# Reading an antibody interface with a CcdB family protein

The starting design is an antibody Fv that sits against helices, strands and loops of its target, a CcdB family protein from Enterobacterales. Every structure here is computed, and every outcome is judged from the modelled interface rather than measured.

Target: MQYVVYRTKGKNPDFPLMVDITSDIIGRINRRLVIPLMPSERLNGSPIPKRLTPVLLLNGAEYVLMTHEAATVPHTALGEEFCNASYCKGVIKSAFNFLTDGID

Starting design: VH: EVQLVQSGAEVKKPGSSVKVSCKASGYTFNDYIISWVRQAPGQGLEWMGEIDPLYDLTYYAQKFQGRVTITADESTSTAYMELSSLRSEDTAVYYCARQDNYYYNALDYWGQGTLVTVSS VL: NFMLTQPHSVSESPGKTVTISCTRSSGNVGEPLYQWYQQRPGSAPTTVIYRTKYRPSGVPDRFSGSIDSSSNSASLTISGLKTEDEADYYCQSTDNDGLDLVFGGGTKLTVL

Here is the predicted structure of the unmutated complex.
Amino acid sequence: MQYVVYRTKGKNPDFPLMVDITSDIIGRINRRLVIPLMPSERLNGSPIPKRLTPVLLLNGAEYVLMTHEAATVPHTALGEEFCNASYCKGVIKSAFNFLTDGID
Amino acid sequence: EVQLVQSGAEVKKPGSSVKVSCKASGYTFNDYIISWVRQAPGQGLEWMGEIDPLYDLTYYAQKFQGRVTITADESTSTAYMELSSLRSEDTAVYYCARQDNYYYNALDYWGQGTLVTVSS
Amino acid sequence: NFMLTQPHSVSESPGKTVTISCTRSSGNVGEPLYQWYQQRPGSAPTTVIYRTKYRPSGVPDRFSGSIDSSSNSASLTISGLKTEDEADYYCQSTDNDGLDLVFGGGTKLTVL
């Protein structure tokens, strides 16, 4: 579901969480476009432009939106729902627009 | 120690432009965003815009779009803010401030401020 | 029209506790992070709280920050007030798109 954050399935995934940004207009499809999320304490300063990697507060904890790591995954890679992040859609949309339109 | 040292006070006439400099020291200049913030006499703080010097990316508050130009020169570790078409309401103290190089959008070090007076 | 609203002034006696609010006009206060700056007359602002609740090195532990989701507000609390705490205080966050920095209107704290 669009803007829902899921736990990443598997043993020792590269990113513990991912947010589904696939439009609900598309309906059920086998693959979902996701942006990974990383706890902010696992990251040092980055050469990535800061507007591309905003911090989200999810369930009371800080997560960095890893927009430059956006990818499609099989829907079966999405684990349990962690939270609904639709209240952050403005920030998420802005970050993704920077990836596609405004890094130059 | 991190320092941001700004150019001196200026007196300008309406319709002219002003360019304020902000020389950074004590850190790697390109690793941090520089914001510009102004404060009219007796008023609050107002964000004008920012530059990411590593990528030469600039962003401006809508209020100043078209009148403000922010630039940076890595070779001198200096940021610049130029405001054009000056009016009396542009009389303010202009600050440069460094954003942290984490993801928090916090201004951790501030310049001393530059008073720009616009008088007819 | 996103805004951060602060009371224009607050006053309290030395040794007492004051809380300065920062109310978000739109969006969820829990989404962005909040900074608090102290400014004395004739001086540049200095940070007293960043990331909503953390103190920079050298800031006394009587300064604290919090969020109240029910009022859509961030708050700066100063306990054990001292006369040296008399200053203007500004909250700062980002707009609802996470792009532009936005300051509150500022609060003048008087310690009487």

The prefixes H: and L: mark the antibody's heavy and light chains, and residues without a prefix belong to the target. Numbering runs sequentially along each chain.

The heavy chain's second binding loop, CDR-H2, covers P47 and P49, while H:D100 pairs with K50. On the light chain, L:R51 pairs with E62, L:E31 rests against C88, and L:L99 lies against R51, S94 and F98. This is our first working design.

## H:Y103G

Does H:Y103G undermine what the working design already does well?

Prediction: No, it builds on it, and the substitution is kept. In CDR-H3, the tyrosine lies against L43, S46, T53, V55 and V64, whereas glycine only grazes K50 and V55. Elsewhere, H:Y55 gains packing and a backbone hydrogen bond at I48, while L:D100 loses its salt bridge to R51. Removing the ring may let neighbouring loops settle more comfortably.

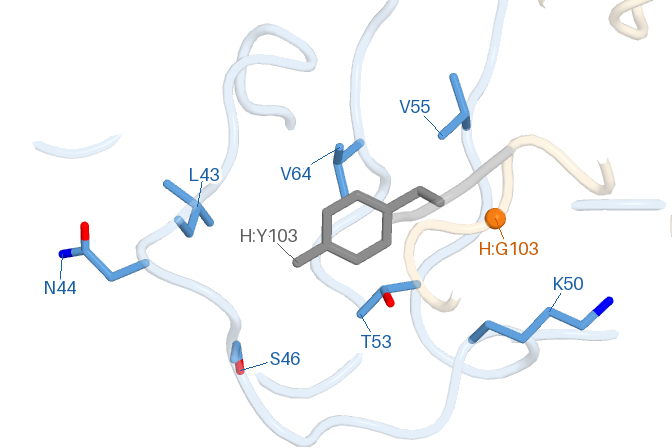
H:Y103G near L43, K50 and V55, with the old side chain gray, the new residue orange and target residues blue. Only one of the repeated predictions is pictured each time, with dashes for its possible hydrogen bonds; the text counts only contacts that most of the models share.

## L:E31K/L:R51Y

Does L:E31K/L:R51Y make the antibody bind better?

Prediction: No, it binds far worse, and the working design stands. Beforehand, L:E31 touches Y87 and C88, and L:R51 forms a salt bridge with E62. The variant cannot be placed reliably, so its contacts are unknown. Tyrosine lacks the charge to pair with E62, but either substitution could be responsible.

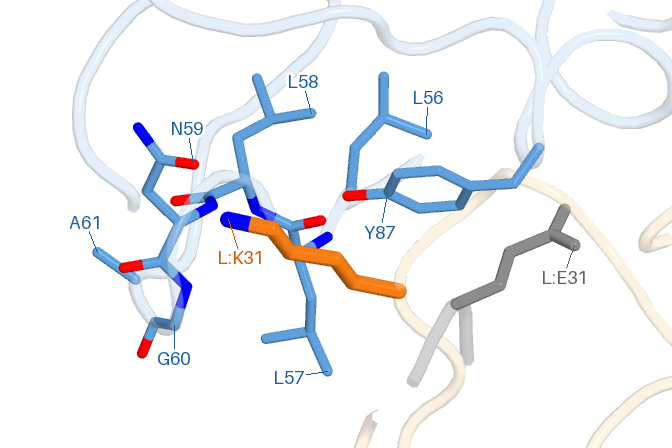
L:E31K laid onto the earlier design's pose, near L57, N59 and Y87.

## L:E31A

How would you rate L:E31A: does it help, hurt or change nothing?

Prediction: It helps, and we carry it forward. Alanine in CDR-L1 keeps the packing against Y87 and C88, and the salt bridge from L:D100 to R51 returns. A methyl group plausibly suits this largely nonpolar patch better than a carboxylate, which is costly to take out of water.

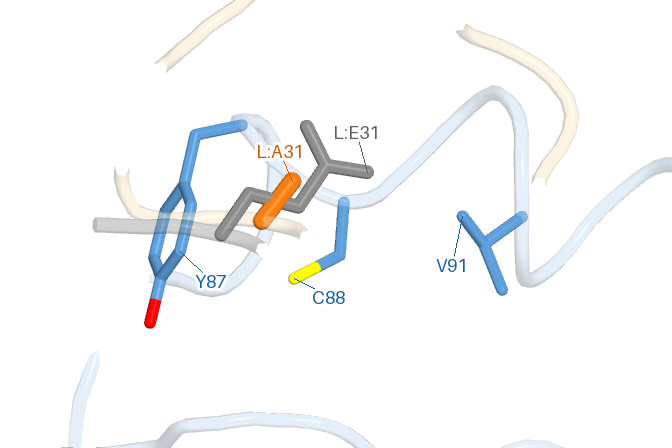
L:E31A beside Y87, C88 and V91.

## H:Y59R/H:N101W

True or false: the H:Y59R/H:N101W variant and the working design bind about equally?

Prediction: False; the variant binds far worse and is dropped. In the working design, H:Y59 leans on R51 and I103, and H:N101 just reaches S46 and K50. No dependable arrangement emerges for the variant. Arginine might repel R51, or tryptophan might crowd the target loop.

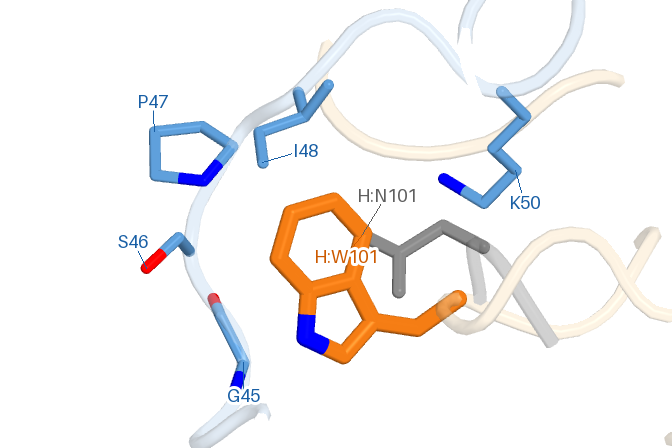
H:N101W near S46, P47, I48 and K50.

## H:N105Y/L:R51H

Does H:N105Y/L:R51H weaken the working design's hold?

Prediction: Yes, severely, so neither substitution stays. The pair replaces two polar partners: H:N105, which hydrogen-bonds to K50, and L:R51, which pairs with E62. Histidine is shorter than arginine and mostly uncharged, so it is probably a poor stand-in. With the variant's placement uncertain, we cannot trace the damage.

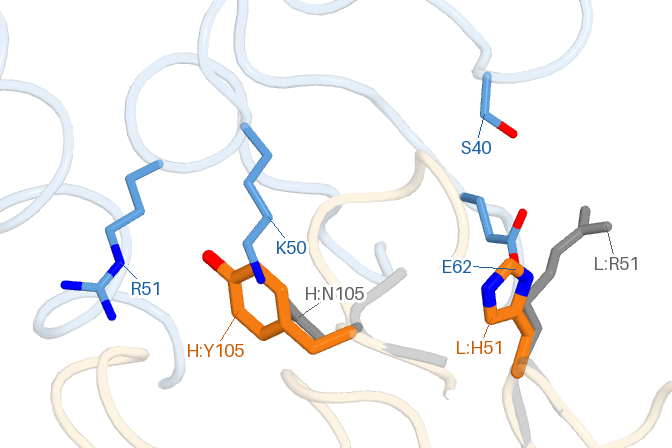
H:N105Y/L:R51H laid onto the earlier design's pose, with S40, K50, R51 and E62.

## L:A31P/L:D97S

Is binding any better with L:A31P/L:D97S?

Prediction: No, it is worse, and we keep the working design. Proline retains the contacts with Y87 and C88 and adds a hydrogen bond between its backbone and that of L57. Serine preserves the backbone hydrogen bond to S94. However, L:D100 loses its salt bridge to R51, perhaps reflecting a disturbance of CDR-L3.

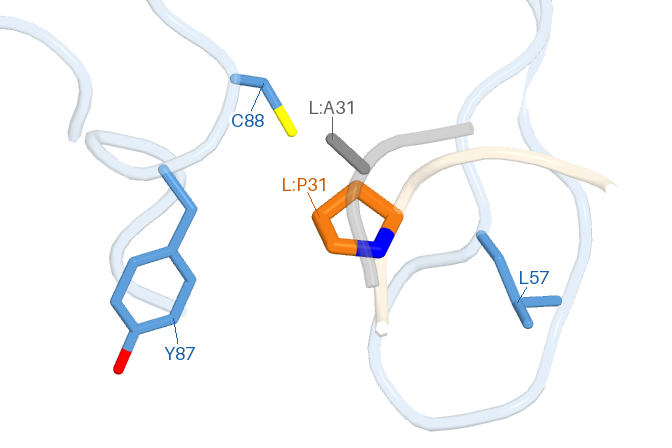
L:A31P beside L57, Y87 and C88.

## H:E50Q/H:N101F

Is H:E50Q/H:N101F helpful, harmful or neutral?

Prediction: Very harmful, so it is set aside. H:E50 forms a salt bridge with K50 in the working design, and glutamine removes the necessary charge. Phenylalanine adds bulk where H:N101 only skims S46 and K50. Both variants with a ring at H:101 lack a trustworthy pose, but each includes a second substitution that could explain this.

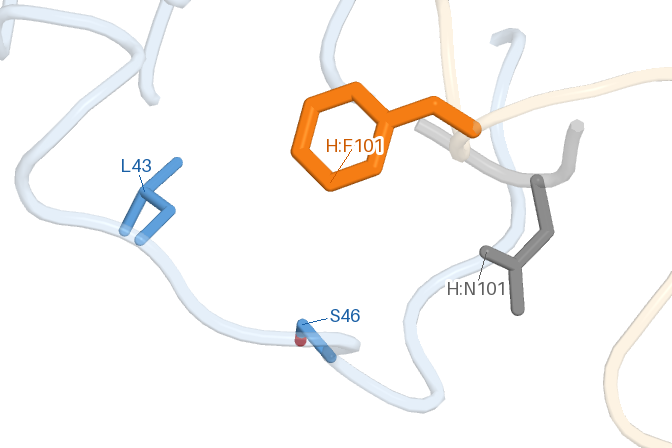
H:N101F laid onto the earlier design's pose, near L43 and S46.

## L:K53S/L:D97N

Suppose we claim that L:K53S/L:D97N leaves binding about where it is. True or false?

Prediction: True, and the working design is unchanged. Serine gives up a faint contact with G60. Asparagine loses the backbone hydrogen bond to S94 and only brushes G90, V91 and S94, while H:Y104 gains packing against S40. These contacts may be minor, or the changes may offset each other.

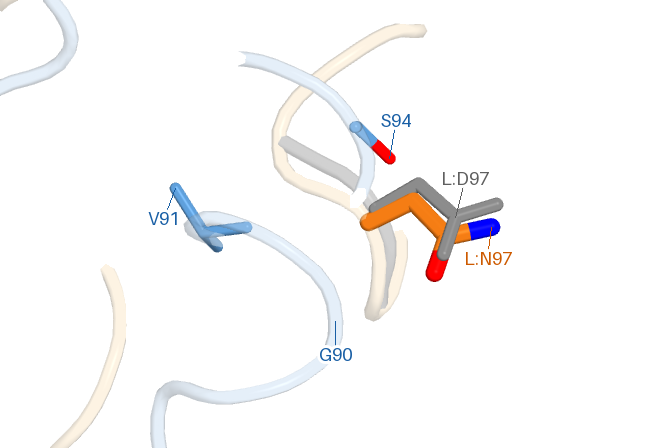
L:D97N beside G90, V91 and S94.

## H:Y55F/H:Y102K

Does H:Y55F/H:Y102K undercut the existing fit?

Prediction: No, it improves it, and both substitutions are kept. Phenylalanine still covers P47, I48 and P49, although tyrosine's hydrogen bonds to the target backbone are gone. At H:102, packing against G45 gives way to glancing contact with T53 and V55. The ring at H:55 appears sufficient for this nonpolar loop, but neither substitution can take sole credit.

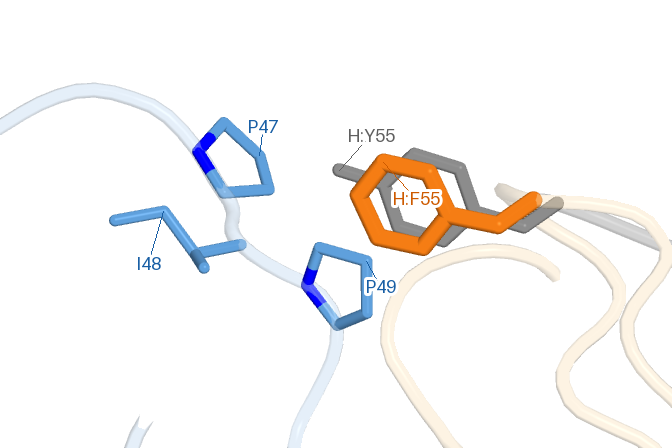
H:Y55F against P47, I48 and P49.

## H:I33E/L:G30I

Will H:I33E/L:G30I strengthen binding?

Prediction: No, it stays about the same, and the pair is not adopted. Glutamate in CDR-H1 keeps the packing against K50 and adds a salt bridge. Isoleucine makes firmer contact with Y87 than glycine does, while L:A31 loses C88. Since K50 already has polar partners, another may scarcely repay the cost of shedding water.

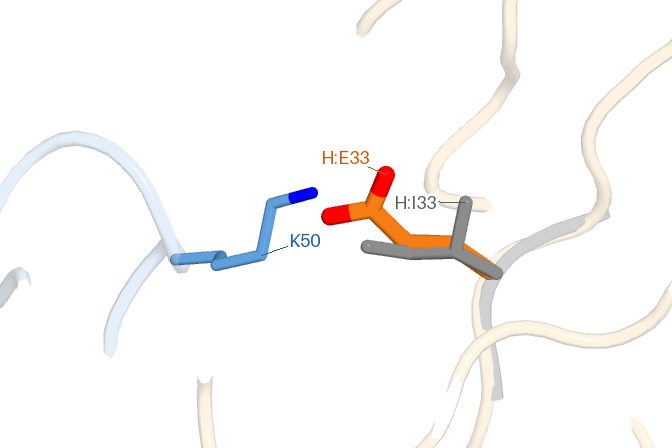
H:I33E beside K50.

## L:A31P/L:P56A

What is your verdict on L:A31P/L:P56A: gain, loss or neutral?

Prediction: Neutral, so the working design stands. Proline at L:31 again adds a backbone hydrogen bond with L57 while touching Y87 and C88, and L:L99 loses its packing against S94. Neither residue at L:56 makes lasting target contact. This hints that L:D97S contributes to the earlier setback with proline, though the working design has since changed.

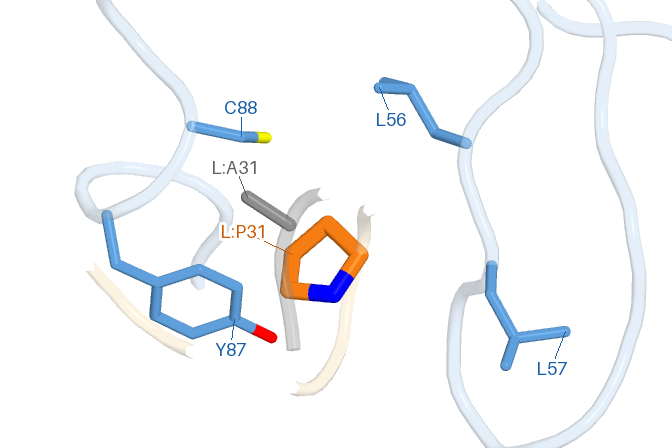
L:A31P near L56, L57, Y87 and C88.

## L:P32F/L:Y54R

The L:P32F/L:Y54R variant binds about as well as the working design: true or false?

Prediction: False; it binds better and becomes the working design. Phenylalanine lightly touches L57 and V91, where proline has no consistent contact. Arginine, like the tyrosine it replaces, only grazes E62. L:L33 gains packing against L57, and L:A31 loses C88. A reshaped CDR-L1 or extra positive charge near E62 could explain the gain.

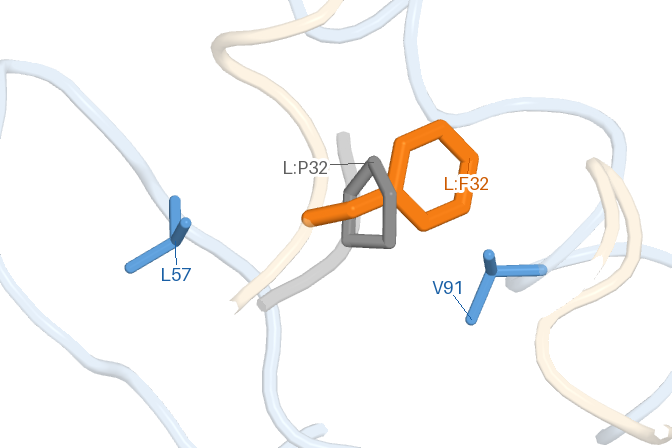
L:P32F near L57 and V91.

## L:L33F/L:L99T

Does L:L33F/L:L99T compromise the interface?

Prediction: No, it keeps pace, but is not carried forward. Phenylalanine extends the contact from L57 to V55 and E62. Threonine keeps the packing and backbone hydrogen bond at R51 but loses S94. Elsewhere, H:E50 pairs with R51, H:Y59 meets F98, and H:Y104 hydrogen-bonds to E62. The contacts do not explain why these additions bring no benefit.

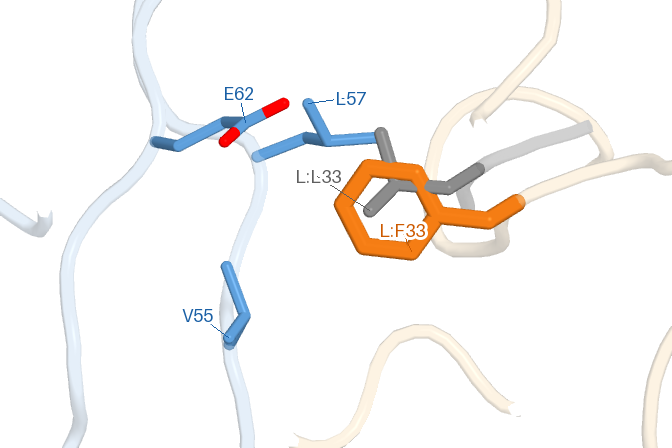
L:L33F beside V55, L57 and E62.

## L:L99K

Does the antibody bind more tightly with L:L99K?

Prediction: No, about the same, and leucine stays. Lysine preserves the backbone hydrogen bond and packing at R51 but gives up S94, while H:Y59 gains contact with I103. The new charge pairs with D104 yet also sits near the positive R51, so attraction and repulsion may cancel.

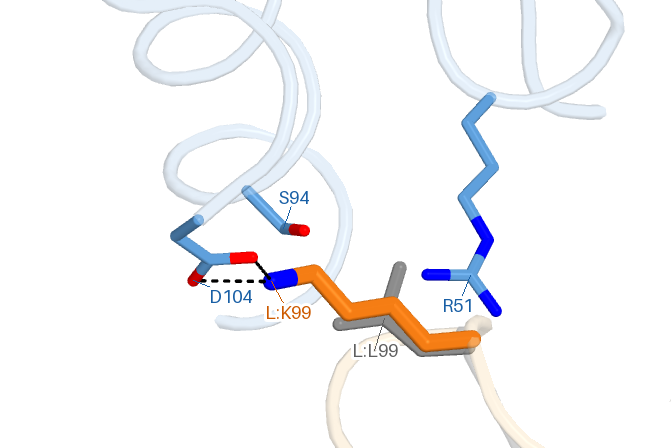
L:L99K among R51, S94 and D104.

## H:F55Y/L:A31E

Would you expect H:F55Y/L:A31E to help, hurt or make no difference?

Prediction: It hurts greatly, and both substitutions are rejected. Tyrosine keeps the ring's packing and regains a hydrogen bond to the P47 backbone. Glutamate touches C88 as well as Y87, but L:N28 loses its contact with Y87. The earlier gain from L:E31A alone suggests that glutamate bears some of the cost; tyrosine's share is unknown.

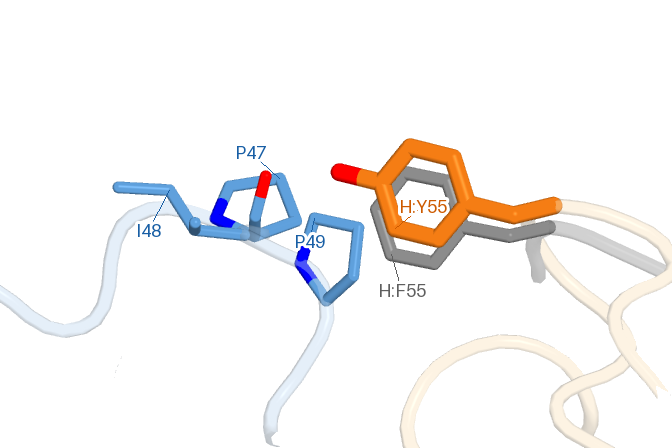
H:F55Y against P47, I48 and P49.

## H:N105Y

True or false: the H:N105Y variant matches the working design?

Prediction: False; it binds worse, so asparagine stays. A hydrogen bond to K50 becomes simple packing, suggesting that this lysine prefers a compact polar partner here. The loss is milder than with H:N105Y/L:R51H, which hints that replacing L:R51 carries its own cost, although the backgrounds differ.

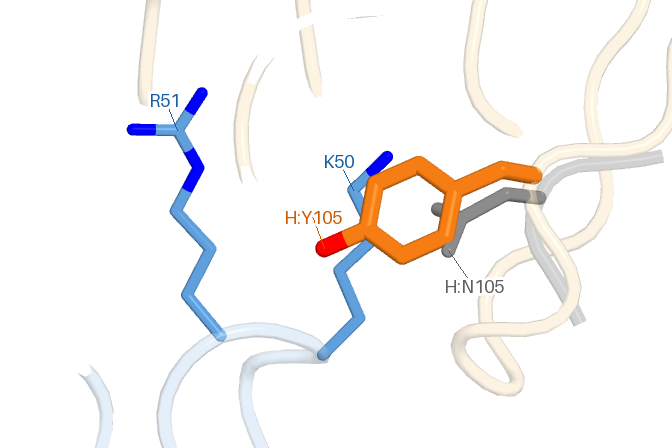
H:N105Y beside K50 and R51.

## H:Y55F/H:Y102K/H:Y103G with L:E31A/L:P32F/L:Y54R

The best design overall carries these six substitutions and is predicted to bind far better than the start, with a confidently modelled interface.

Final design: VH: EVQLVQSGAEVKKPGSSVKVSCKASGYTFNDYIISWVRQAPGQGLEWMGEIDPLFDLTYYAQKFQGRVTITADESTSTAYMELSSLRSEDTAVYYCARQDNKGYNALDYWGQGTLVTVSS VL: NFMLTQPHSVSESPGKTVTISCTRSSGNVGAFLYQWYQQRPGSAPTTVIYRTKRRPSGVPDRFSGSIDSSSNSASLTISGLKTEDEADYYCQSTDNDGLDLVFGGGTKLTVL

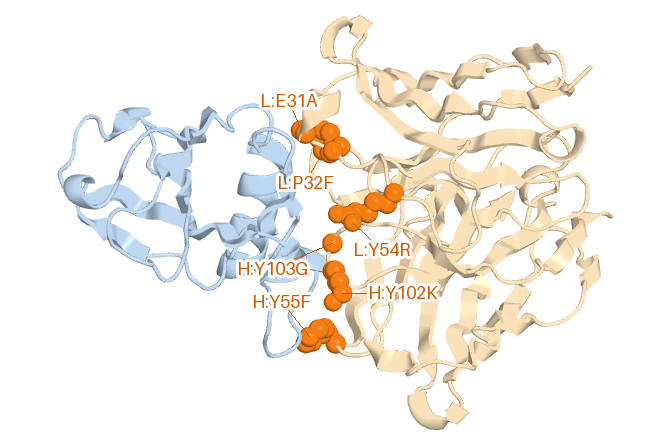
The final complex, with the target pale blue, the antibody pale orange and side chains that differ from the start as orange spheres.

## What does this target want from a binder?

The predictions favor nonpolar cover for the P47 to P49 loop, supplied by H:L54, H:F55 and H:L57. They also favor a small, uncharged residue at L:31 against Y87 and a hydrophobic one at L:33 against the target's L57.

At the charged sites, they favor complementary partners. K50 is held by the acidic H:E50 and the amides of H:Q99 and H:N105. E62 pairs with L:R51, while the target's R51 meets L:D100, the ring of H:Y59 and the backbone of L:99, whose side chain can vary.

The clearest things to avoid, each tested alone, are tyrosine at H:103 or H:105 and glutamate at L:31. Paired substitutions also argue, less directly, against rings at H:101 and against replacing H:E50, H:Y59 or L:R51. Extra contacts do not reliably improve predicted binding: at H:103, the predictions favor having no side chain at all.